# Substitutions in a minibinder against the RPN2 N-terminal domain-containing protein

The target was a eukaryotic 26S proteasome non-ATPase regulatory subunit 1/RPN2 N-terminal domain-containing protein.

Target sequence: MPETMVSSAGGLLAMLNESHPLLKQHALYNLNNLVDRFWPEISTSVPIIESLYEDDEFDLHQRQLAALLVSKVFYYLGELNDSLSYALGAGSLFDVSEDSDYVHTLLAKAIDEYASLKSKAAESNSDGAEVDPRLEAIVERLLDNTNKLWELQLNVDD

Starting minibinder: MRDRDRSRSSSERRTSREYARLAQERLSGEDDGDKAAELLRYAREYRSPGFYIKLLLVIFGLV

Modelled complex:
């Protein structure tokens, strides 16, 4: 069944509450693929998804899927500070090379936040205490991706 | 340990009903204009050459 035939996120959301961790992981993965269509319905479960991100019983990948999902929901809600905070929690699952409005908007926000934190760290004499390593990792991955995009643009004639 | 384990965002502590209300406001266009303007600013920034220039400044430590 193509995902375009799905009429509701309700079944996947229900799996988050009462299912085995591997089923919760499956639900989180599929919700991430459907969030562009069903974010209003998913938004009512943000507290549940946030609790899954904080759940010590989940492995790293499961927590990162929860973080990525709620980051996307916050993006659609227009809450960019919360969206970025959870994108940092998604780690490597936040795909800096994805050609989506979500990723592009979050990258622009991330660069502004990084510049702000670097400026504050330089002024405070509290070396490194204000700079989030997860944000530095995103900047590093973006620089790597920018090199690849630059090469692609140079190879496109016409 | 206190409830600081929850998200520390400004939107932290919202209930499911509050999120439903926020979603309804976004869909109807009743949200404040500052939110819409910020979203548009960042979406436009990534598409601009200025984004790449800002990245280069970050590399050289000029921001």
């Amino acid at each position: 069944m193509p995902e375009t035939m799905v009429s509701s996120a309700g079944g996947l959301l229900a799996m988050l509450n009462e299912s085995h961790p591997l089923l919760k992981q499956h639900a989180l993965y599929n919700l991430n693929n459907l969030v562009d269509r069903f974010w209003p319905e998913i938004s009512t479960s943000v507290p549940i998804i946030e609790s899954l991100y904080e759940d010590d019983e989940f492995d790293l990948h499961q927590r990162q899927l929860a973080a990525l999902l709620v980051s996307k929901v916050f993006y659609y809600l227009g809450e960019l500070n919360d969206s970025l905070s959870y994108a940092l929690g998604a780690g490597s699952l936040f795909d800096v090379s994805e050609d989506s409005d979500y990723v592009h908007t979050l990258l622009a926000k991330a660069i502004d936040e990084y510049a702000s934190l670097k400026s504050k760290a330089a002024e405070s004499n509290s070396d490194g205490a204000e700079v989030d390593p997860r944000l530095e990792a995103i900047v590093e991955r973006l620089l790597d991706n920018t090199n690849k995009l630059w090469e692609l643009q140079l190879n496109v004639d016409d | 340990m206190r409830d600081r384990d929850r998200s520390r965002s400004s939107s932290e502590r919202r209930t499911s009903r509050e999120y439903a209300r926020l979603a309804q406001e976004r869909l109807s266009g009743e949200d404040d204009g500052d939110k819409a303007a910020e979203l548009l600013r960042y979406a436009r920034e990534y598409r601009s050459p200025g984004f790449y220039i800002k990245l280069l400044l970050v590399i050289f430590g000029l921001v």

All structures and binding effects described here were computed, and none was measured.

## Ser7Asn/Arg14Val

The starting design served as the first baseline. Its Ser7, in helix 1, had no stable contact with the target, while Arg14, in a loop, formed a salt bridge with target Glu79.

The variant was a poorer predicted binder. Asn7 made no lasting contact, and Val14 only grazed target Pro47. The lost salt bridge was the likelier cause, though neither substitution was tested alone.

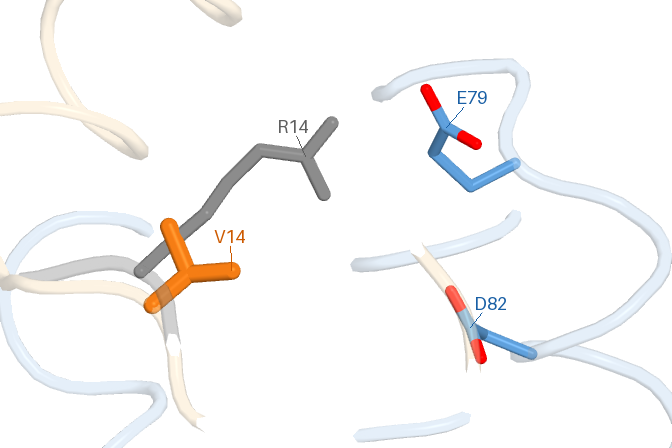
Arg14Val beside target Glu79 and Asp82, with the old side chain gray, the new one orange and target residues blue. Dashes in these pictures mark polar contacts in a single prediction; only those that persist from model to model count as bonds in the text.

## Leu27Asn/Tyr46Trp

Leu27, in the binder's helix 2, rested against target Trp39 and Pro40. Tyr46, in helix 3, lay against target His104 and Leu107.

Predicted binding was weaker. Trp46 kept its neighbors and added a hydrogen bond to His104, and binder Arg26 gained one to the backbone of target Leu77. However, Asn27 lost Pro40, and binder Phe51 lost target Ala108. The lost packing may have outweighed the new hydrogen bonds.

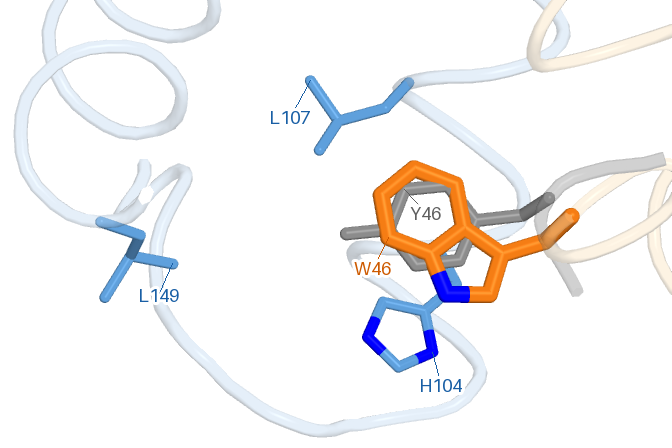
Tyr46Trp with target His104, Leu107 and Leu149.

## Arg14Asp/Phe51Leu

Binder Arg14 paired with target Glu79, and Phe51, in helix 4, covered target Ala108, Ile111 and Leu142.

The modelled interface deteriorated sharply, leaving no reliable pose from which to read contacts. Aspartate would bring a negative charge toward Glu79, and leucine would fill less of the hydrophobic patch than phenylalanine. Either could have been responsible.

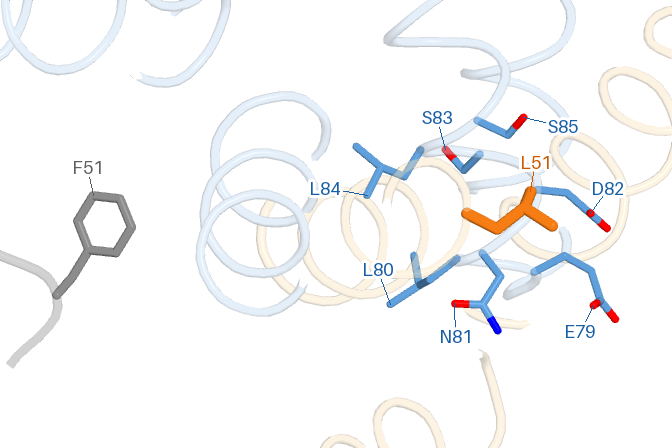
Phe51Leu, superimposed on the baseline's pose, with target residues Glu79 through Ser85.

## Tyr19Gln

Tyr19, in the binder's helix 2, nestled among target Ser43, Val46, Pro47, Phe74 and Leu77.

This variant was expected to be a much weaker binder, and it could not be placed on the target with confidence. The largely nonpolar site probably needed the broad face of a ring, which a flexible, polar glutamine could not supply.

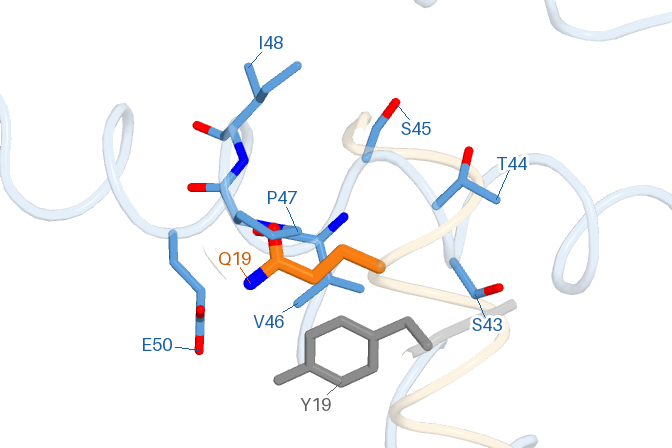
Tyr19Gln, overlaid on the baseline's pose, with target Ser43 through Ile48 and Glu50.

## Asp5Glu/Leu39Glu

Asp5, in the binder's helix 1, had no regular partner. Leu39, in helix 3, touched target Gly78 and Leu80.

Predicted binding was about the same, so the baseline stayed. Glu5 remained unengaged, and Glu39 kept only Leu80, while binder Val58 and Ile59 picked up target Ala115 and Val139, respectively. Tolerance of a charge suggested that position 39 was not tightly buried.

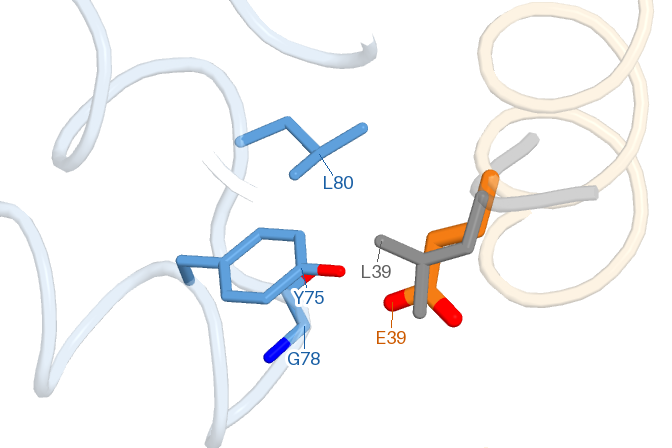
Leu39Glu with target Tyr75, Gly78 and Leu80.

## Arg26Trp/Leu55Tyr

Arg26, in the binder's helix 2, lay along target Trp39 and Leu77 and hydrogen-bonded to the backbone of Tyr76. Binder Leu55, in helix 4, sat against target Ile111, Leu142 and Leu143.

The result was a far poorer predicted binder with no trustworthy pose. Tryptophan may have been unable to reproduce arginine's hydrogen bond, or tyrosine may have crowded the aliphatic patch.

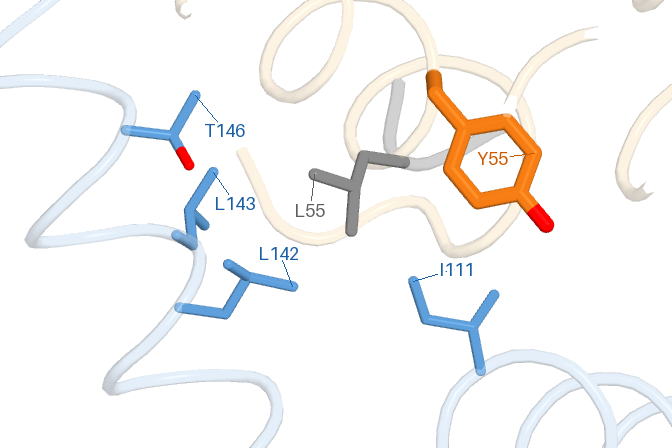
Leu55Tyr with target Ile111, Leu142, Leu143 and Thr146.

## Ala23Ile/Tyr52Met

The binder's Ala23, in helix 2, sat against target Trp39 and Pro40, and its Tyr52, in helix 4, touched target Thr146.

Predicted binding was much weaker, and the binder's position became uncertain. Where an alanine touches the target there is often little spare room, so isoleucine may have pushed the helices apart. A contribution from Met52 could not be excluded.

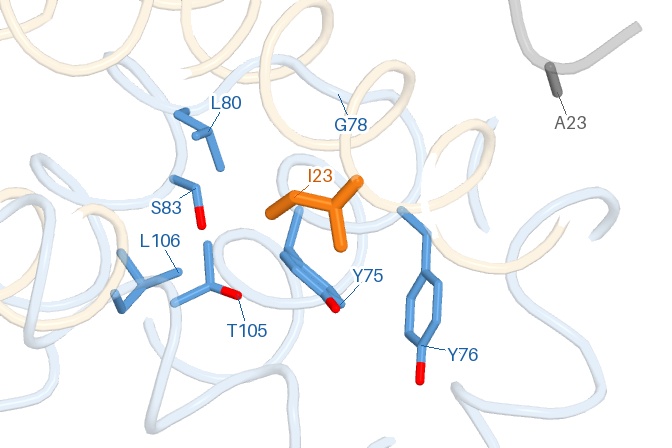
Ala23Ile, placed on the baseline's pose, with target Tyr75, Tyr76, Gly78, Leu80, Ser83, Thr105 and Leu106.

## Leu22Ile/Leu27Gln

In the binder's helix 2, Leu22 only brushed target Leu77, while Leu27 leaned on target Trp39 and Pro40.

The modelled interface was essentially unchanged in quality, and neither substitution was kept. Ile22 made fuller contact with Leu77, and Gln27 retained both of leucine's partners. Glutamine's extra methylene may have let it reach Pro40 where asparagine had not.

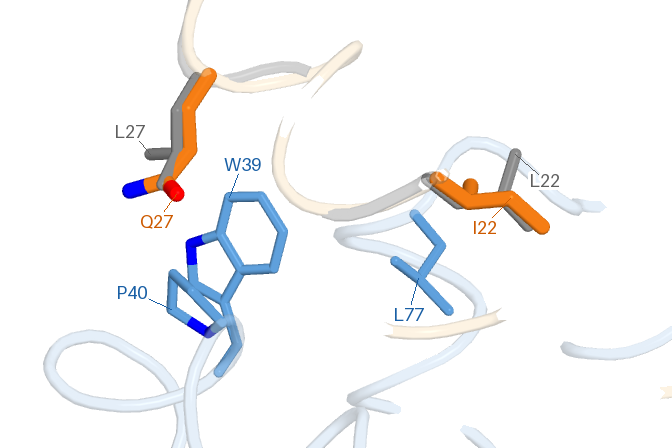
Leu27Gln and Leu22Ile with target Trp39, Pro40 and Leu77.

## Leu22Phe/Ala23Tyr

Aromatic rings replaced binder Leu22, which skimmed target Leu77, and Ala23, which faced target Trp39 and Pro40.

The variant was expected to bind far more weakly, and no dependable pose emerged. Crowding at position 23 would fit both this result and the earlier one with isoleucine, although Phe22 also added bulk.

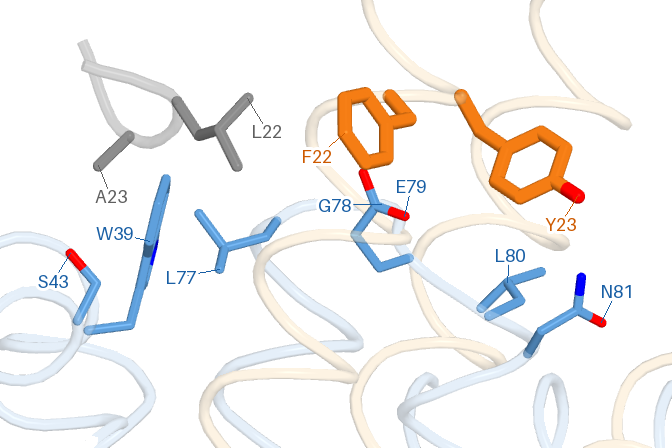
Ala23Tyr and Leu22Phe, superimposed on the baseline's pose, with target Trp39, Ser43 and Leu77 through Asn81.

## Ala23Ile/Arg26Tyr

Binder Ala23 and Arg26 both touched target Trp39. Ala23 also met Pro40, while Arg26 reached Leu77 and the Tyr76 backbone.

Here the modelled interface deteriorated severely, with no credible placement of the binder. Both positions had appeared in earlier large losses, so either crowding or a missing hydrogen bond was plausible.

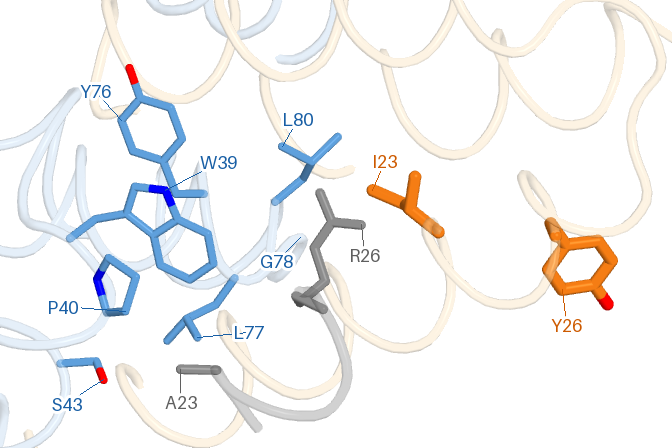
Arg26Tyr and Ala23Ile, overlaid on the baseline's pose, with target Trp39, Pro40, Ser43, Tyr76, Leu77, Gly78 and Leu80.

## Ser7Thr/Ser11Gly

Neither binder Ser7, in helix 1, nor Ser11, in a loop, touched the target consistently.

Predicted binding hardly moved, and the baseline stood. Thr7 grazed target Glu54, and Gly11 found no partner. Binder Arg13 gained a salt bridge with target Glu50, and binder Arg26 a hydrogen bond to the backbone of target Leu77, without evident benefit. Both serines appeared to be peripheral.

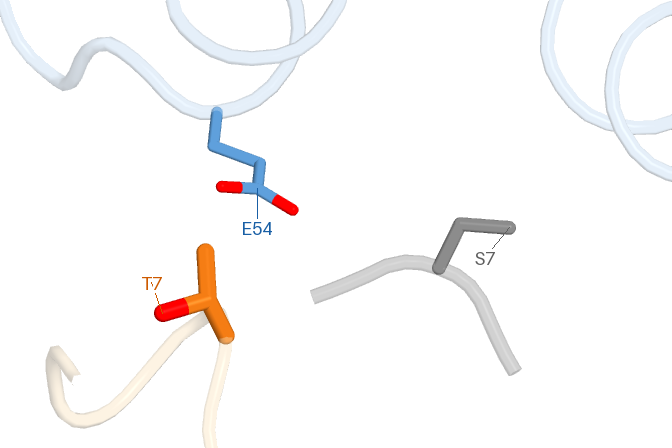
Ser7Thr near target Glu54, with the earlier binder superimposed on the new pose.

## Arg26Val

This substitution changed only binder Arg26, which spanned target Trp39 and Leu77 and hydrogen-bonded to the Tyr76 backbone.

The variant was a much poorer predicted binder and lacked a reliable pose. Valine has neither arginine's reach nor a side-chain hydrogen-bond donor. Taken with the tryptophan and tyrosine variants, this suggested that the site needed a long, flexible chain with a polar tip.

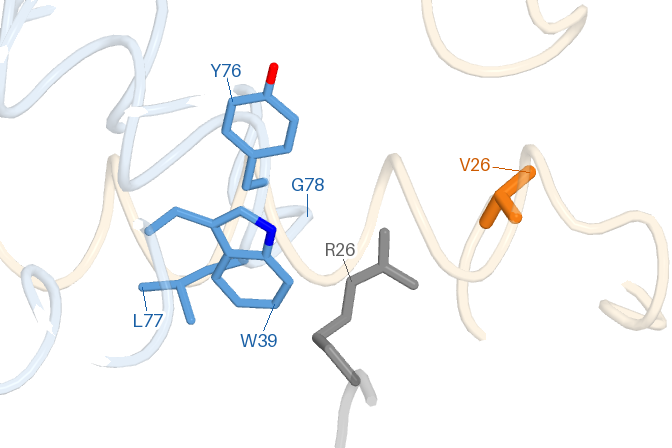
Arg26Val, placed on the baseline's pose, with target Trp39, Tyr76, Leu77 and Gly78.

## Tyr19Ser

Serine replaced the binder ring that lay among target Ser43, Val46, Pro47, Phe74 and Leu77.

Predicted binding was far weaker, and the model settled on no convincing arrangement. Serine kept a hydroxyl but would leave most of the site empty. As with glutamine, the missing aromatic surface was the likely cause.

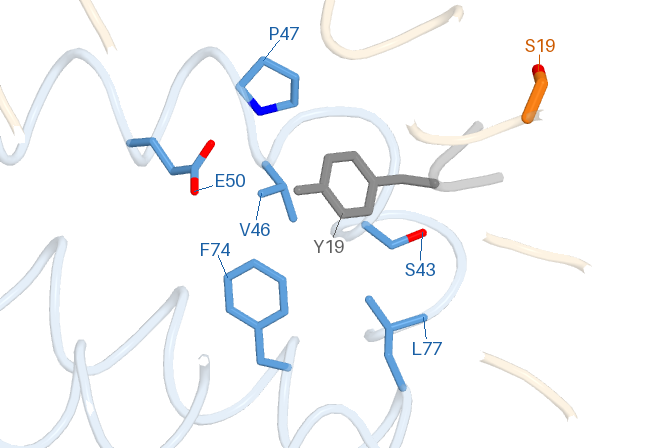
Tyr19Ser, overlaid on the baseline's pose, with target Ser43, Val46, Pro47, Glu50, Phe74 and Leu77.

## Arg6Leu/Leu27Ile

Arg6, in the binder's helix 1, had no persistent contact, whereas Leu27 covered target Trp39 and Pro40.

This was an equally good predicted binder, more or less, and it was not carried forward. Leu6 just reached target Ser85, and Ile27 preserved both contacts. Position 27 apparently accepted different shapes, provided that they still met Trp39 and Pro40.

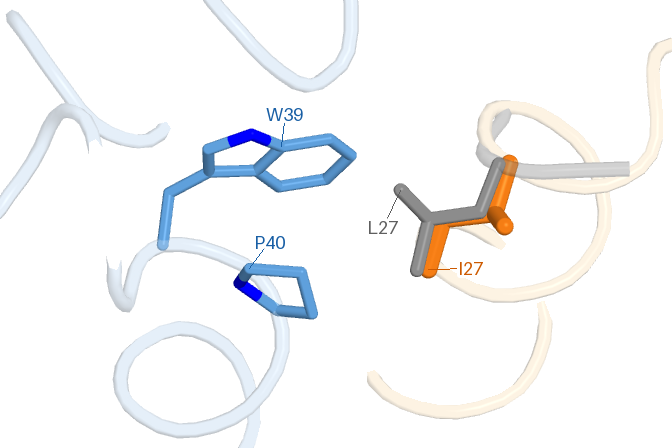
Leu27Ile with target Trp39 and Pro40.

## Ser16Ala

Ser16, in the binder's helix 2, touched target Thr44 and hydrogen-bonded to its backbone.

The modelled interface improved, and this variant became the baseline. Ala16 gave up the hydrogen bond but stayed against Thr44, while binder Val58 gained target Ala115 and binder Ile59 gained target Val139. Those distant contacts had also appeared with Asp5Glu/Leu39Glu without a benefit, so they were an incomplete explanation. Alanine's preference for helices, or the lower cost of burying a methyl group, may have helped.

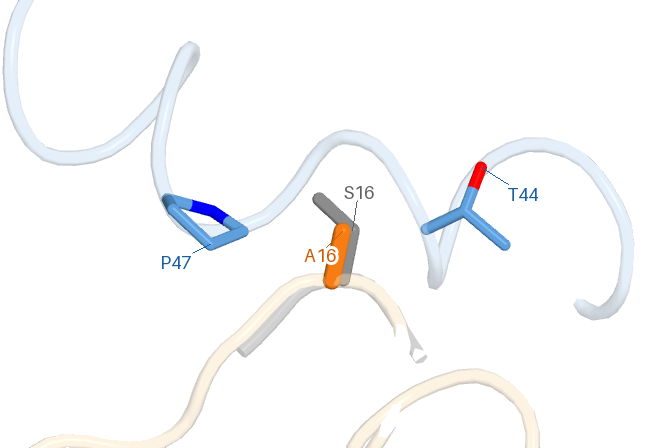
Ser16Ala with target Thr44 and Pro47.

## Leu27Asp

In the new baseline, binder Leu27 still rested on target Trp39 and Pro40.

With aspartate there, the design was expected to be a much weaker binder. Asp27 kept only Trp39. Farther away, binder Arg47 lost its salt bridge with target Asp101, and binder Tyr52 and Val58 lost target Thr146 and Ala115, respectively. Like asparagine, aspartate seemed too short and polar to cover Pro40, and its charge probably made it still less suited to this nonpolar surface.

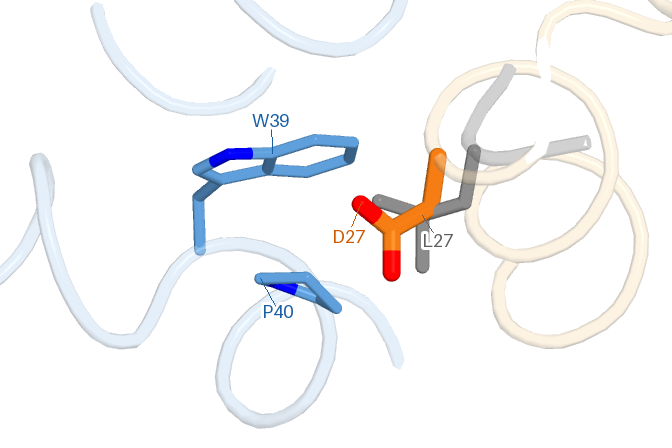
Leu27Asp with target Trp39 and Pro40.

## Ala43His/Tyr52Pro

Ala43, in the binder's helix 3, made only glancing contact with target Thr105. Tyr52, in helix 4, lay against target Thr146.

The variant was a better predicted binder, and both substitutions entered the baseline. His43 lay against target Asp101 and hydrogen-bonded to it, while binder Arg47 had no salt bridge there. Pro52 met target Trp150. Proline rings often stack well on aromatic side chains, and histidine can donate a hydrogen bond to a carboxylate, so either might have supplied the gain.

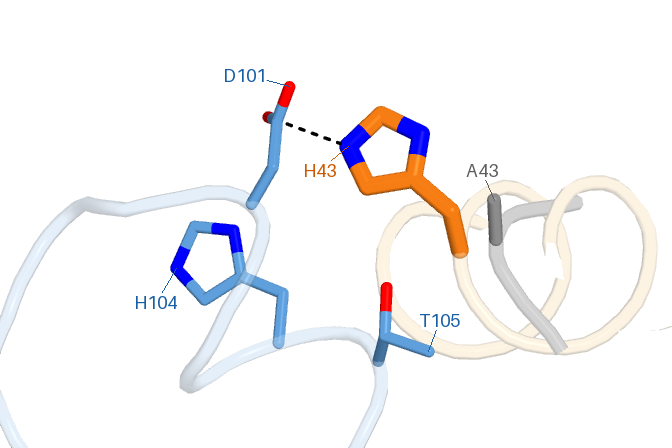
Ala43His with target Asp101, His104 and Thr105.

## Leu39Val/Ile59Val

In this baseline, binder Leu39 touched target Tyr75, Gly78 and Leu80. Binder Ile59, in helix 4, touched target Val139 and Leu143.

Predicted binding was stronger, and both valines were carried forward. Val39 kept only Leu80. Val59 kept Leu143, and its backbone hydrogen-bonded to target Lys118. Binder Leu56 gained target Trp150, while binder Arg41 lost its salt bridge with target Asp112. Smaller side chains may have let helix 4 settle more favorably, although their separate effects were unknown.

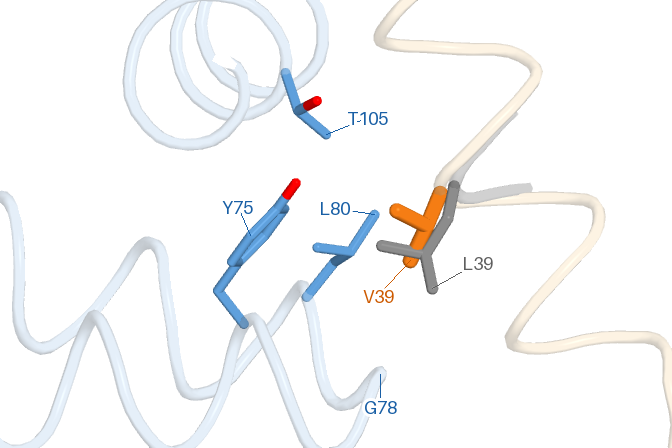
Leu39Val with target Tyr75, Gly78, Leu80 and Thr105.

## Ala16Gly/Tyr42Asn

Binder Ala16 touched target Thr44. Binder Tyr42, in helix 3, stretched across target Leu80, Thr105, Ala108, Lys109 and Asp112, hydrogen-bonding to the last.

The variant was expected to bind about as well as the baseline, which was retained. Gly16 lightly touched target Ser43, Thr44 and Pro47. Asn42 kept tyrosine's neighbors except Asp112 and hydrogen-bonded to the Lys109 backbone. Binder Glu45 no longer lay near the like-charged Asp112 and gained target Ala108. Binder Ala23 gained target Trp39, but binder Leu56 lost target Trp150. These changes may have offset one another.

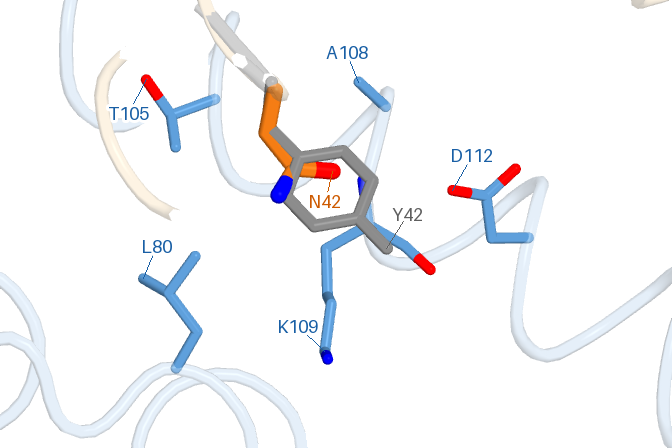
Tyr42Asn with target Leu80, Thr105, Ala108, Lys109 and Asp112.

## The final design

The best design carried Ser16Ala/Leu39Val/Ala43His/Tyr52Pro/Ile59Val. It was a far better predicted binder than the starting design, and its interface was modelled with confidence.

Final sequence: MRDRDRSRSSSERRTAREYARLAQERLSGEDDGDKAAEVLRYHREYRSPGFPIKLLLVVFGLV

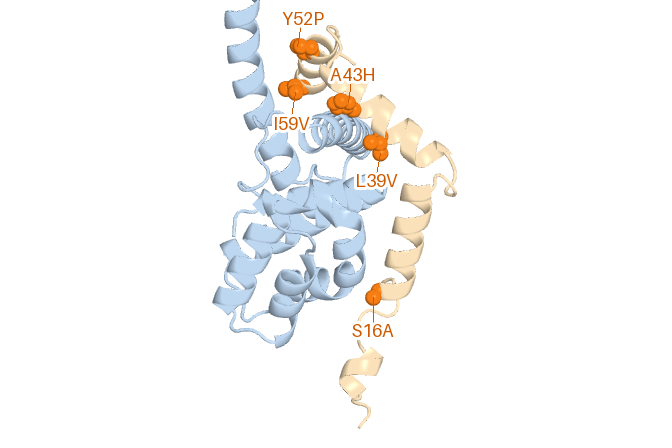
The whole final complex, with the target pale blue, the binder pale orange and side chains that differ from the start as orange spheres.

## What the predictions favored against this target

The clearest preferences lay in the binder's helix 2. The predictions favored the aromatic Tyr19 against target Val46, Pro47, Phe74 and Leu77, and the long Arg26 for hydrogen bonds to the backbone of target Tyr76 and Leu77. Alanine was preferred over serine at binder position 16. Position 27 accepted leucine, isoleucine or glutamine, each covering target Trp39 and Pro40. Position 23 appeared to need a small residue, though it was never changed alone.

Helix 3 offered a mixture of polar and nonpolar contacts. In the best design, binder Val39 met target Leu80, His43 hydrogen-bonded to target Asp101, and Tyr46 lay on target His104 and Leu107. Binder Tyr42 had many neighbors, yet a variant with asparagine there held its own. Salt bridges linked binder Arg14 and Lys35 to target Glu79, and binder Glu38 to target Lys109.

Along helix 4, the predictions favored nonpolar side chains: binder Phe51 and Leu55 on target Ile111 and Leu142, Pro52 and Leu56 on target Trp150, and Val59 on target Leu143. This evidence came from paired substitutions and was less specific.

The changes to avoid were glutamine or serine at binder position 19, valine at 26 and aspartate at 27. Paired substitutions also argued against added bulk at 23 or 55, rings at 26, leucine at 51 and removing the positive charge at 14.